# Fitting an antibody to a helix and loop patch of integrase

The binder, an antibody Fv, covers a patch of a Pseudomonadota integrase where two helical stretches and their neighbouring loops mix nonpolar and charged side chains. All structures and binding outcomes here come from computation, and none has been measured.

Target: MIRFGPHIRLTRRETERFKLITDLEPVGIRTLADLDAYIAQCKAHYWGVSRDTQFLHWLIDREYQKCRSAA

Starting Fv: VH: QVQLVQSGAEVKKPGSSVKVSCKASGGSFSKYLISWVRQAPGQGLEYLGYILALVDVTNYNEKFKGRVTITADKSTSTAYMELSSLRSEDTAVYYCARDGNLHLLGEYALDVWGQGTMVTVSS VL: DVVMTQSPLSLPVTLGQPASISCRSSQSLLDSEGNNWLNWFQQRPGQSPRRLIYKASNRDSGVPDRFSGSGSGTDFTLKISRVEAEDVGVYYCMQSRQMLLTFGQGTKLEIK

Structure prediction before any mutation:
């Protein structure tokens, strides 16, 4: 992700990967708080504790950490 | 209807490698986990690992870590399992199977199986 | 790792009689939503495994209703109400609560 002081922007690639993984496009992501809210929205949408839900949540977290590391 | 078709039987020498293919048809290949399971003659089923081709994510049973490599080619809807440093104990039928669906969870664990690939390791 | 233990490992059954196979897991397969992530597979001689039962008690499409699954937590049972000749093969339980899938040892069903 790209950082501008307290603000952020997801790259085109990061946006596409989140959309591929979640089917929920990240829109209006301007701060880390916006990104955290998007992650929470995705996990609430795919609620549950099944093996497949745990895997999807793990994938979402993995992409989030990649965004944080690329900053 | 989803079908998984595997490559033909192989005879290998100890110390060599084998690469088994699994071609999917009739489905959204990239959105399912493709898992690999083996069965030695007269023995039970043993899970090797999986790939999610959509984002190229793999995981392996720790027992086989360092010897197994699972890959996929989305353009041909084909998954591959490579096992290196072969021993006689690796003689088995190797299966690919459809595992979980990324967005429709809970009901797909190993619900479609390939026909199996016999790998024989002998000197 | 979740260890799956089946009994019996060999099951000779008279044609037309019931059969029962037990599966025990080293960890609970019951989640907080009440689902039991236990699956049963049938492997006929010379064939790939076929899933019969998912989530402990749900039959897959095309599975005869003489097959039923029951149990919760760590103890599960597959029952065949009336064994037919085509039921010969090996039956496996498998847990799908964890990402690392693990199988029972298998139960070989034979007609005596």
């Amino acid at each position: 992700m790209i950082r501008f002081g307290p603000h952020i922007r997801l790259t085109r690639r990061e946006t596409e990967r989140f959309k591929l993984i979640t089917d929920l496009e990240p829109v209006g992501i301007r701060t880390l708080a916006d990104l955290d809210a998007y992650i929470a929205q995705c996990k609430a949408h795919y609620w549950g504790v099944s093996r497949d839900t745990q895997f999807l949540h793990w994938l979402i977290d993995r992409e989030y950490q990649k965004c944080r590391s690329a900053a | 209807q989803v079908q998984l078709v595997q490559s033909g039987a192989e005879v290998k020498k100890p110390g060599s490698s084998v690469k088994v293919s699994c071609k999917a048809s009739g489905g959204s290949f990239s959105k399912y986990l493709i898992s690999w399971v083996r069965q030695a003659p007269g023995q039970g089923l043993e899970y090797l690992g999986y790939i999610l081709a959509l984002v190229d994510v793999t995981n392996y049973n720790e027992k086989f870590k360092g010897r197994v490599t699972i890959t996929a080619d989305k353009s041909t809807s084909t998954a591959y399992m490579e096992l290196s440093s072969l021993r006689s104990e690796d003689t088995a039928v190797y299966y690919c199977a459809r595992d979980g669906n990324l967005h429709l969870l809970g009901e797909y664990a190993l619900d479609v199986w390939g026909q199996g690939t016999m790998v024989t390791v002998s000197s | 790792d979740v260890v799956m233990t089946q009994s019996p490992l060999s099951l000779p059954v008279t044609l037309g009689q019931p059969a029962s196979i037990s599966c025990r897991s080293s960890q609970s397969l019951l989640d907080s939503e009440g689902n039991n992530w236990l699956n049963w597979f049938q492997q006929r001689p010379g064939q790939s495994p076929r899933r019969l039962i998912y989530k402990a008690s749900n039959r897959d499409s095309g599975v005869p209703d003489r097959f039923s699954g029951s149990g919760s937590g760590t103890d599960f049972t597959l029952k065949i109400s009336r064994v037919e000749a085509e039921d010969v093969g090996v039956y496996y339980c498998m847990q799908s609560r964890q990402m690392l899938l693990t199988f029972g040892q298998g139960t070989k069903l034979e007609i005596k």

H: and L: mark the binder's heavy and light chains, and unprefixed residues belong to the target. Numbering runs sequentially along each chain. Each round is compared with the parent sequence, the best design so far.

## Around Arg51, Phe55 and Val49

What happens in round 1, with H:G100R and L:Q98P?

Result: The pair is predicted to be severely damaging, and the variant cannot be placed reliably. In the parent, H:Gly100 grazes Asp52 and the L:Gln98 backbone hydrogen-bonds to Arg51. Arginine may crowd the site, or proline may distort its loop.

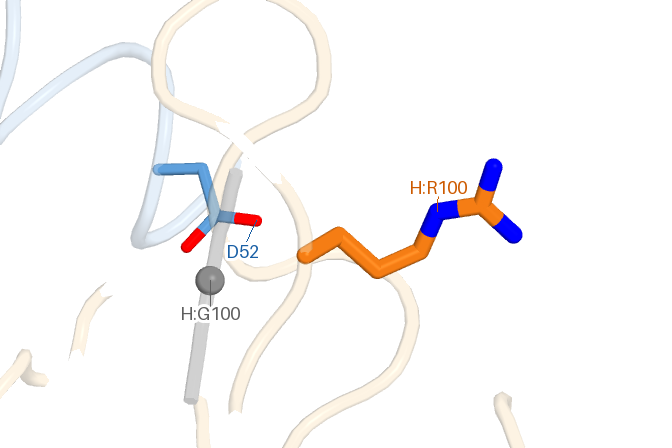
H:G100R near Asp52, overlaid on the parent's pose, with the old side chain gray, the new orange and target residues blue. The close-ups each come from a single predicted structure, whose polar contacts are dashed; only those that persist from model to model count as bonds in the text.

How do the aromatic mutations of round 2, H:L54Y and L:M99W, fare?

Result: They rank far lower, with no dependable pose. H:Leu54 ordinarily rests on Leu20, while L:Met99 lies against Arg51 and Phe55 and hydrogen-bonds to Arg51 through its backbone. Rigid rings may not fit one or both spaces.

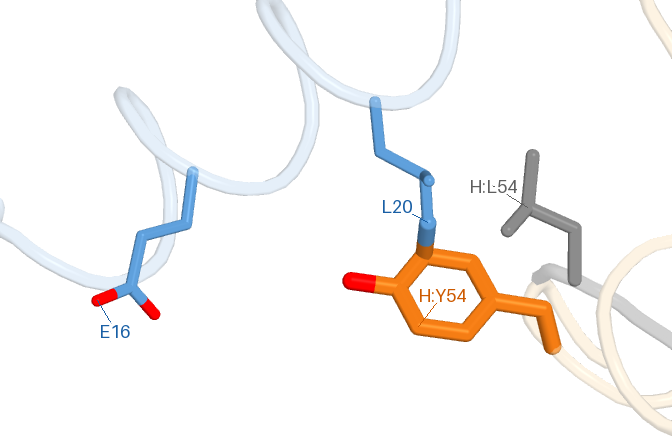
H:L54Y beside Glu16 and Leu20.

What of L:S32Y with L:S96E in round 3?

Result: The variant underperforms in silico, and its placement is uncertain. The original serines only brush Val49 and Arg51, respectively, so their contacts explain little. Glutamate could in principle pair with Arg51, but no benefit shows here.

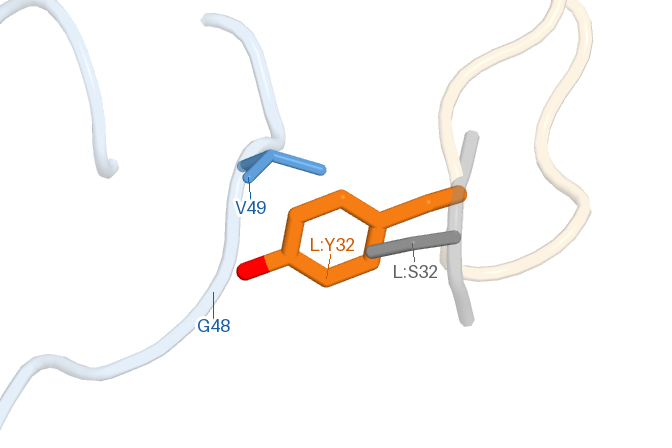
L:S32Y beside Gly48 and Val49.

Where do H:V55W and L:M99R rank in round 4?

Result: Far lower, and no clear binding arrangement emerges. H:Val55 nestles among Arg17, Ile21 and Leu59, where tryptophan may be too bulky. Arginine at L:99 would also bring positive charge close to Arg51.

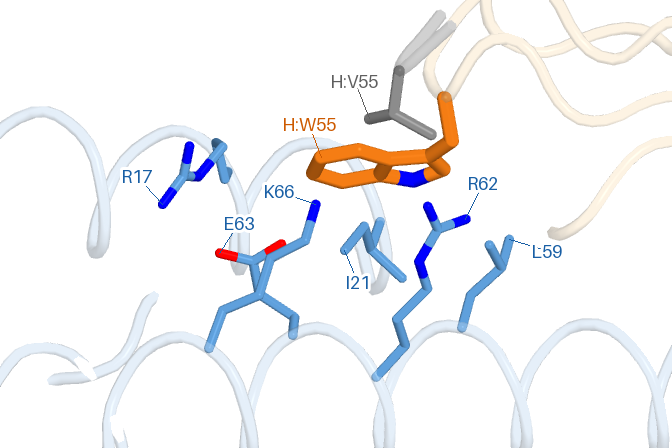
H:V55W among Arg17, Ile21, Leu59 and Arg62.

Round 5 introduces H:L52I and L:S32I. What do two isoleucines do?

Result: They are predicted to diminish binding, and the pose is unresolved. The parent's H:Leu52 leans on Phe55, while L:Ser32 skims Val49. Isoleucine branches closer to the backbone than leucine, so shape may matter, although either mutation could be responsible.

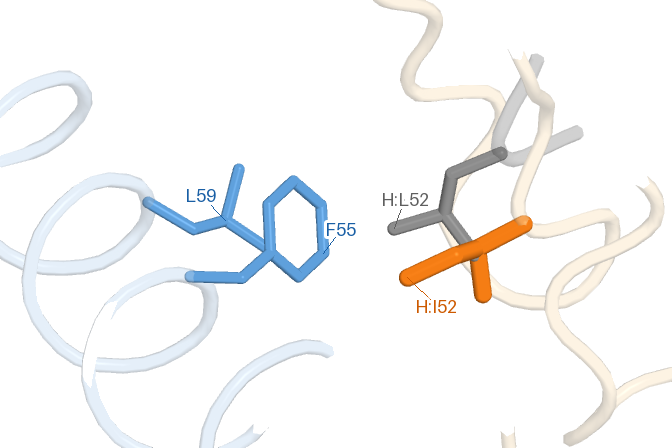
H:L52I beside Phe55 and Leu59.

## CDR-H3 and the Asp52 region

How does the heavy chain's third loop respond to H:L102I and H:G106Y in round 6?

Result: The pair is predicted to be advantageous and joins the parent sequence. H:Leu102 touches Ile21, Phe55 and Leu56, whereas isoleucine keeps only Phe55. Tyrosine at H:106 loses glycine's backbone hydrogen bond to Asp52, and H:Val55 leaves Arg17. These losses do not explain the gain.

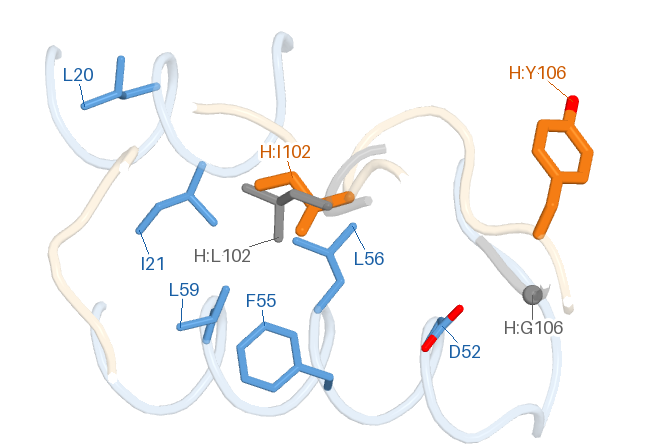
H:L102I and H:G106Y with Ile21, Asp52, Phe55 and Leu56.

## CDR-L1 and the Val49 loop

What follows from L:S32I and L:W37Q in round 7?

Result: Predicted binding diminishes sharply. Isoleucine makes fuller contact with Val49 than serine, but glutamine gives up tryptophan's packing against Ser50. Either change could carry the cost.

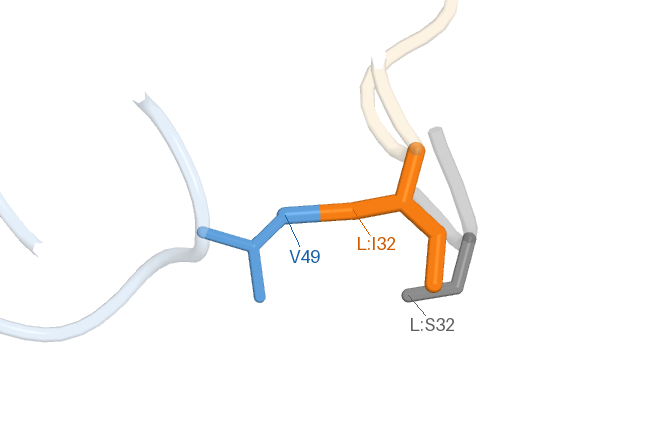
L:S32I beside Val49.

Round 8 combines a charge reversal, L:D31K, with L:S32N. Which way does it go?

Result: It ranks lower. Lysine retains aspartate's contact with Val49 and adds a hydrogen bond to its backbone, while asparagine loses serine's faint touch there. An extra hydrogen bond does not guarantee a better design.

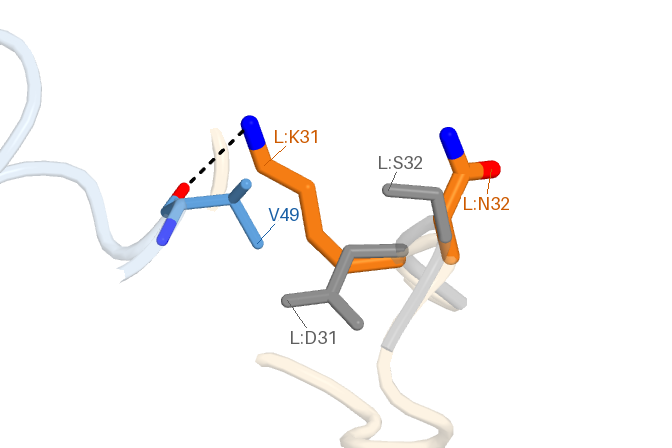
L:D31K and L:S32N beside Val49.

## Across the Tyr46 to Trp58 stretch

What do H:D99K and L:S96Y bring in round 9?

Result: They are predicted to be highly damaging, leaving no trustworthy pose. H:Asp99 forms a salt bridge with Arg51, though it also lies near the like-charged Asp52. Lysine would remove that bridge and probably repel Arg51. Tyrosine may also crowd the arginine, which L:Ser96 scarcely reaches.

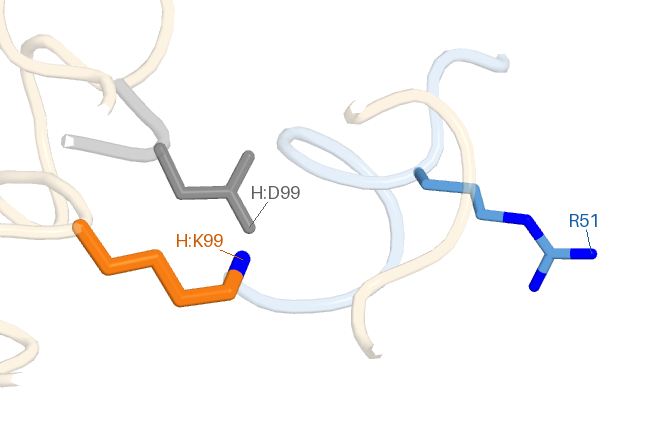
H:D99K beside Arg51.

How do the larger side chains of round 10, H:Y50W and H:A109L, compare?

Result: They are predicted to be tolerated, and the parent sequence stays. Tryptophan keeps tyrosine's Phe55 contact and adds Trp58, while H:109 still only grazes Arg51. Elsewhere, contacts form with Arg17, Arg51 and Arg62, but H:Leu52, H:Val57 and H:Ile102 leave Phe55. Gains and losses may cancel.

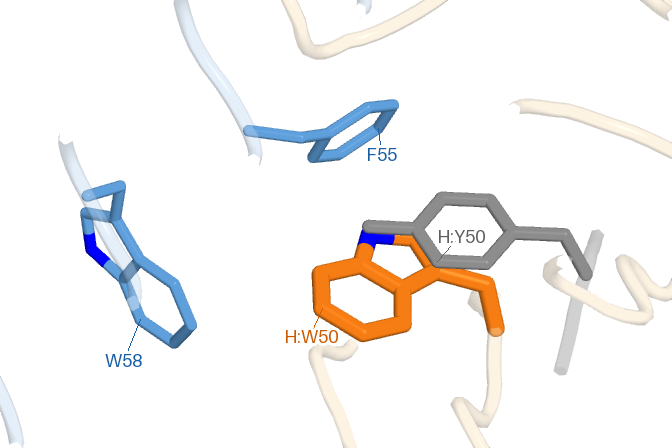
H:Y50W beside Phe55 and Trp58.

And L:S32K with L:L101I in round 11?

Result: The ranking hardly moves, and neither is kept. Lysine sits more fully against Val49 than serine, while isoleucine loses most of leucine's contact with Arg51.

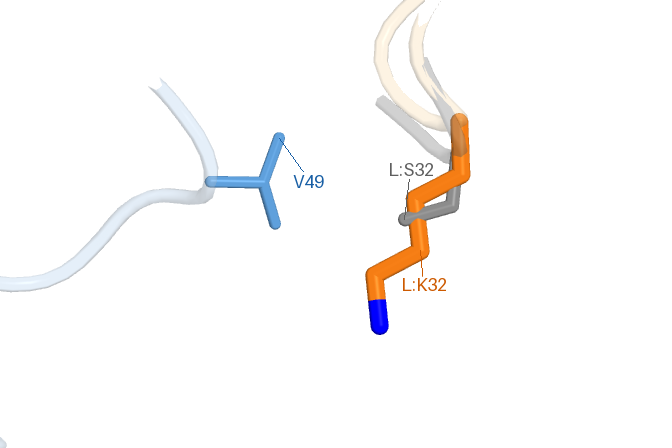
L:S32K beside Val49.

Round 12 replaces two leucines through H:L105N and L:L101Y. With what effect?

Result: The variant underperforms badly in silico and has no well-defined pose. H:Leu105 lies against Tyr46 and Asp52, and L:Leu101 against Arg51. Asparagine may offer too little packing surface, or tyrosine may need too much room.

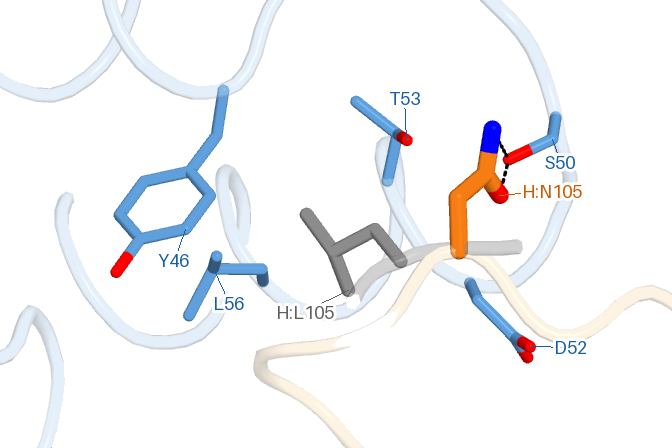
H:L105N among Tyr46, Asp52 and Thr53.

## The Trp47 to Asp52 segment

What comes of shortening two side chains, L:E33D and L:W37S, in round 13?

Result: The pair is predicted to be tolerated but is not retained. Aspartate preserves the Val49 contact, serine loses Ser50, and L:Arg97 gains a hydrogen bond to the Val49 backbone. Tryptophan is dispensable in this setting, so its loss alone may not explain round 7.

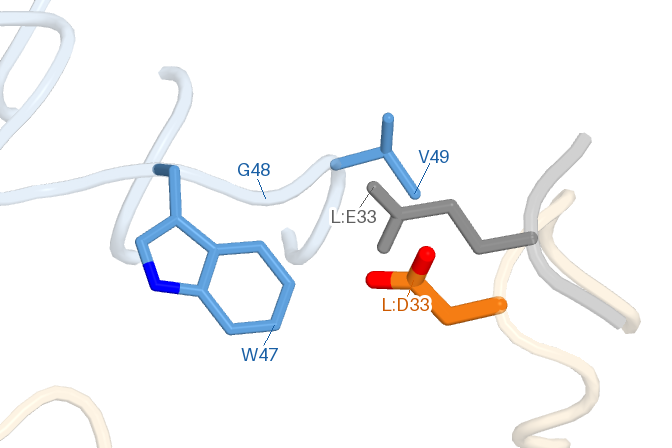
L:E33D with Trp47, Gly48 and Val49.

How do H:L105H and H:Y106G perform in round 14?

Result: They outperform the parent in silico, and both carry forward. Histidine settles against Trp47, in place of leucine's contacts with Tyr46 and Asp52, and the restored glycine, like tyrosine, just brushes Asp52. Ring-to-ring packing or a more flexible loop could account for the gain.

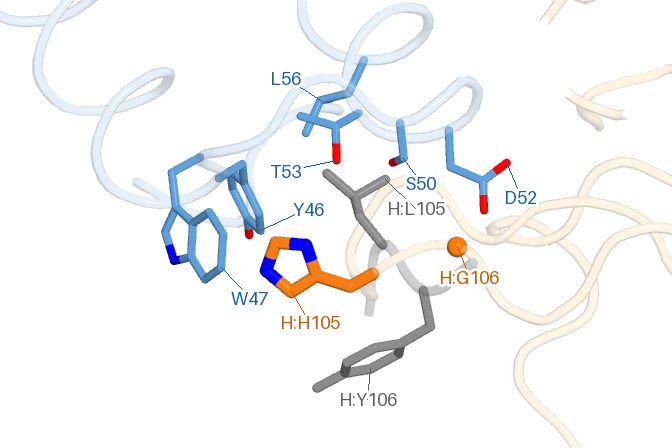
H:L105H and H:Y106G with Tyr46, Trp47 and Asp52.

Round 15 pairs L:E33D with L:Q98G. Where does that land?

Result: It is predicted to boost binding and becomes the parent sequence. Aspartate again stays on Val49, glycine gives up the backbone hydrogen bond to Arg51, and H:Val55 gains contact with Leu59. Glycine may let the interface resettle, but its contribution is not isolated.

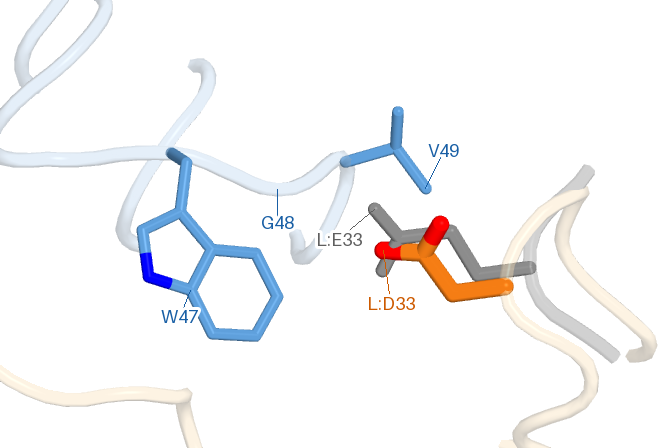
L:E33D beside Trp47, Gly48 and Val49.

What do two asparagines, L:S32N and L:G98N, do in round 16?

Result: They rank level with the parent sequence, which stays. The positions remain only lightly in touch with Val49 and Arg51, respectively, and a new hydrogen bond from L:Asp33 to the Val49 backbone brings no evident gain.

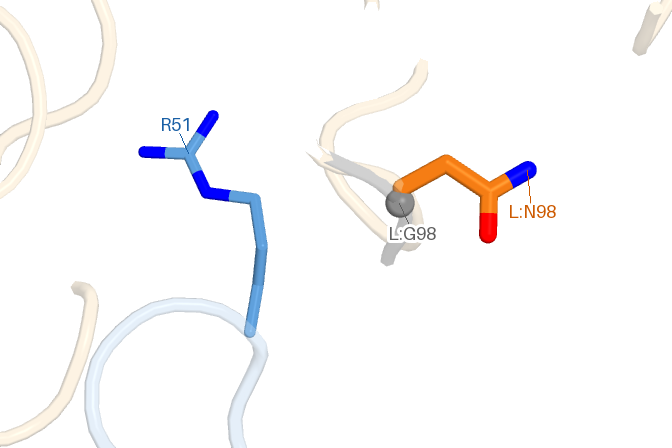
L:G98N beside Arg51.

## The whole interface

The best design comes from round 15 and ranks far higher than the start, with a confidently predicted interface. It carries H:L102I, H:L105H, L:E33D and L:Q98G.

Final Fv: VH: QVQLVQSGAEVKKPGSSVKVSCKASGGSFSKYLISWVRQAPGQGLEYLGYILALVDVTNYNEKFKGRVTITADKSTSTAYMELSSLRSEDTAVYYCARDGNIHLHGEYALDVWGQGTMVTVSS VL: DVVMTQSPLSLPVTLGQPASISCRSSQSLLDSDGNNWLNWFQQRPGQSPRRLIYKASNRDSGVPDRFSGSGSGTDFTLKISRVEAEDVGVYYCMQSRGMLLTFGQGTKLEIK

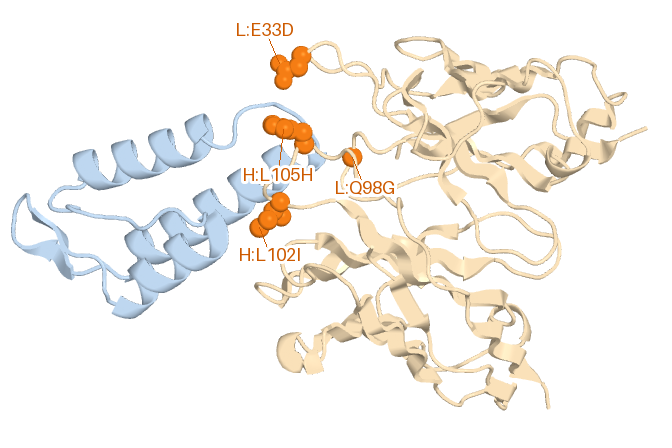
The final complex, with the target pale blue, the binder pale orange and side chains that differ from the start as orange spheres.

What does this target want from a binder? The predictions favor a nonpolar collar around Phe55, built from H:Leu33, H:Tyr50, H:Leu52, H:Val57, H:Ile102 and L:Met99. In the final model, H:Ile102 also reaches Leu56 and Leu59, while the aliphatic H:Leu54 and H:Val55 cover Leu20 and Ile21.

Complementary charges flank this core: H:Asp99 pairs with Arg51, and H:Lys31 with Asp23. The backbones of H:Asn101 and H:Gly106 hydrogen-bond to Asp52. Rings meet rings, with H:His103 on Tyr46 and H:His105 on Trp47, while the short L:Asp31 and L:Asp33 lie against Val49.

Because mutations come in pairs, the cautions are inferences. The predictions favor keeping positive charge and added aromatic bulk away from Arg51, large rings out of H:54 and H:55, proline out of L:98 and isoleucine out of L:32. Overall, they favor side chains that fit together over simply adding contacts.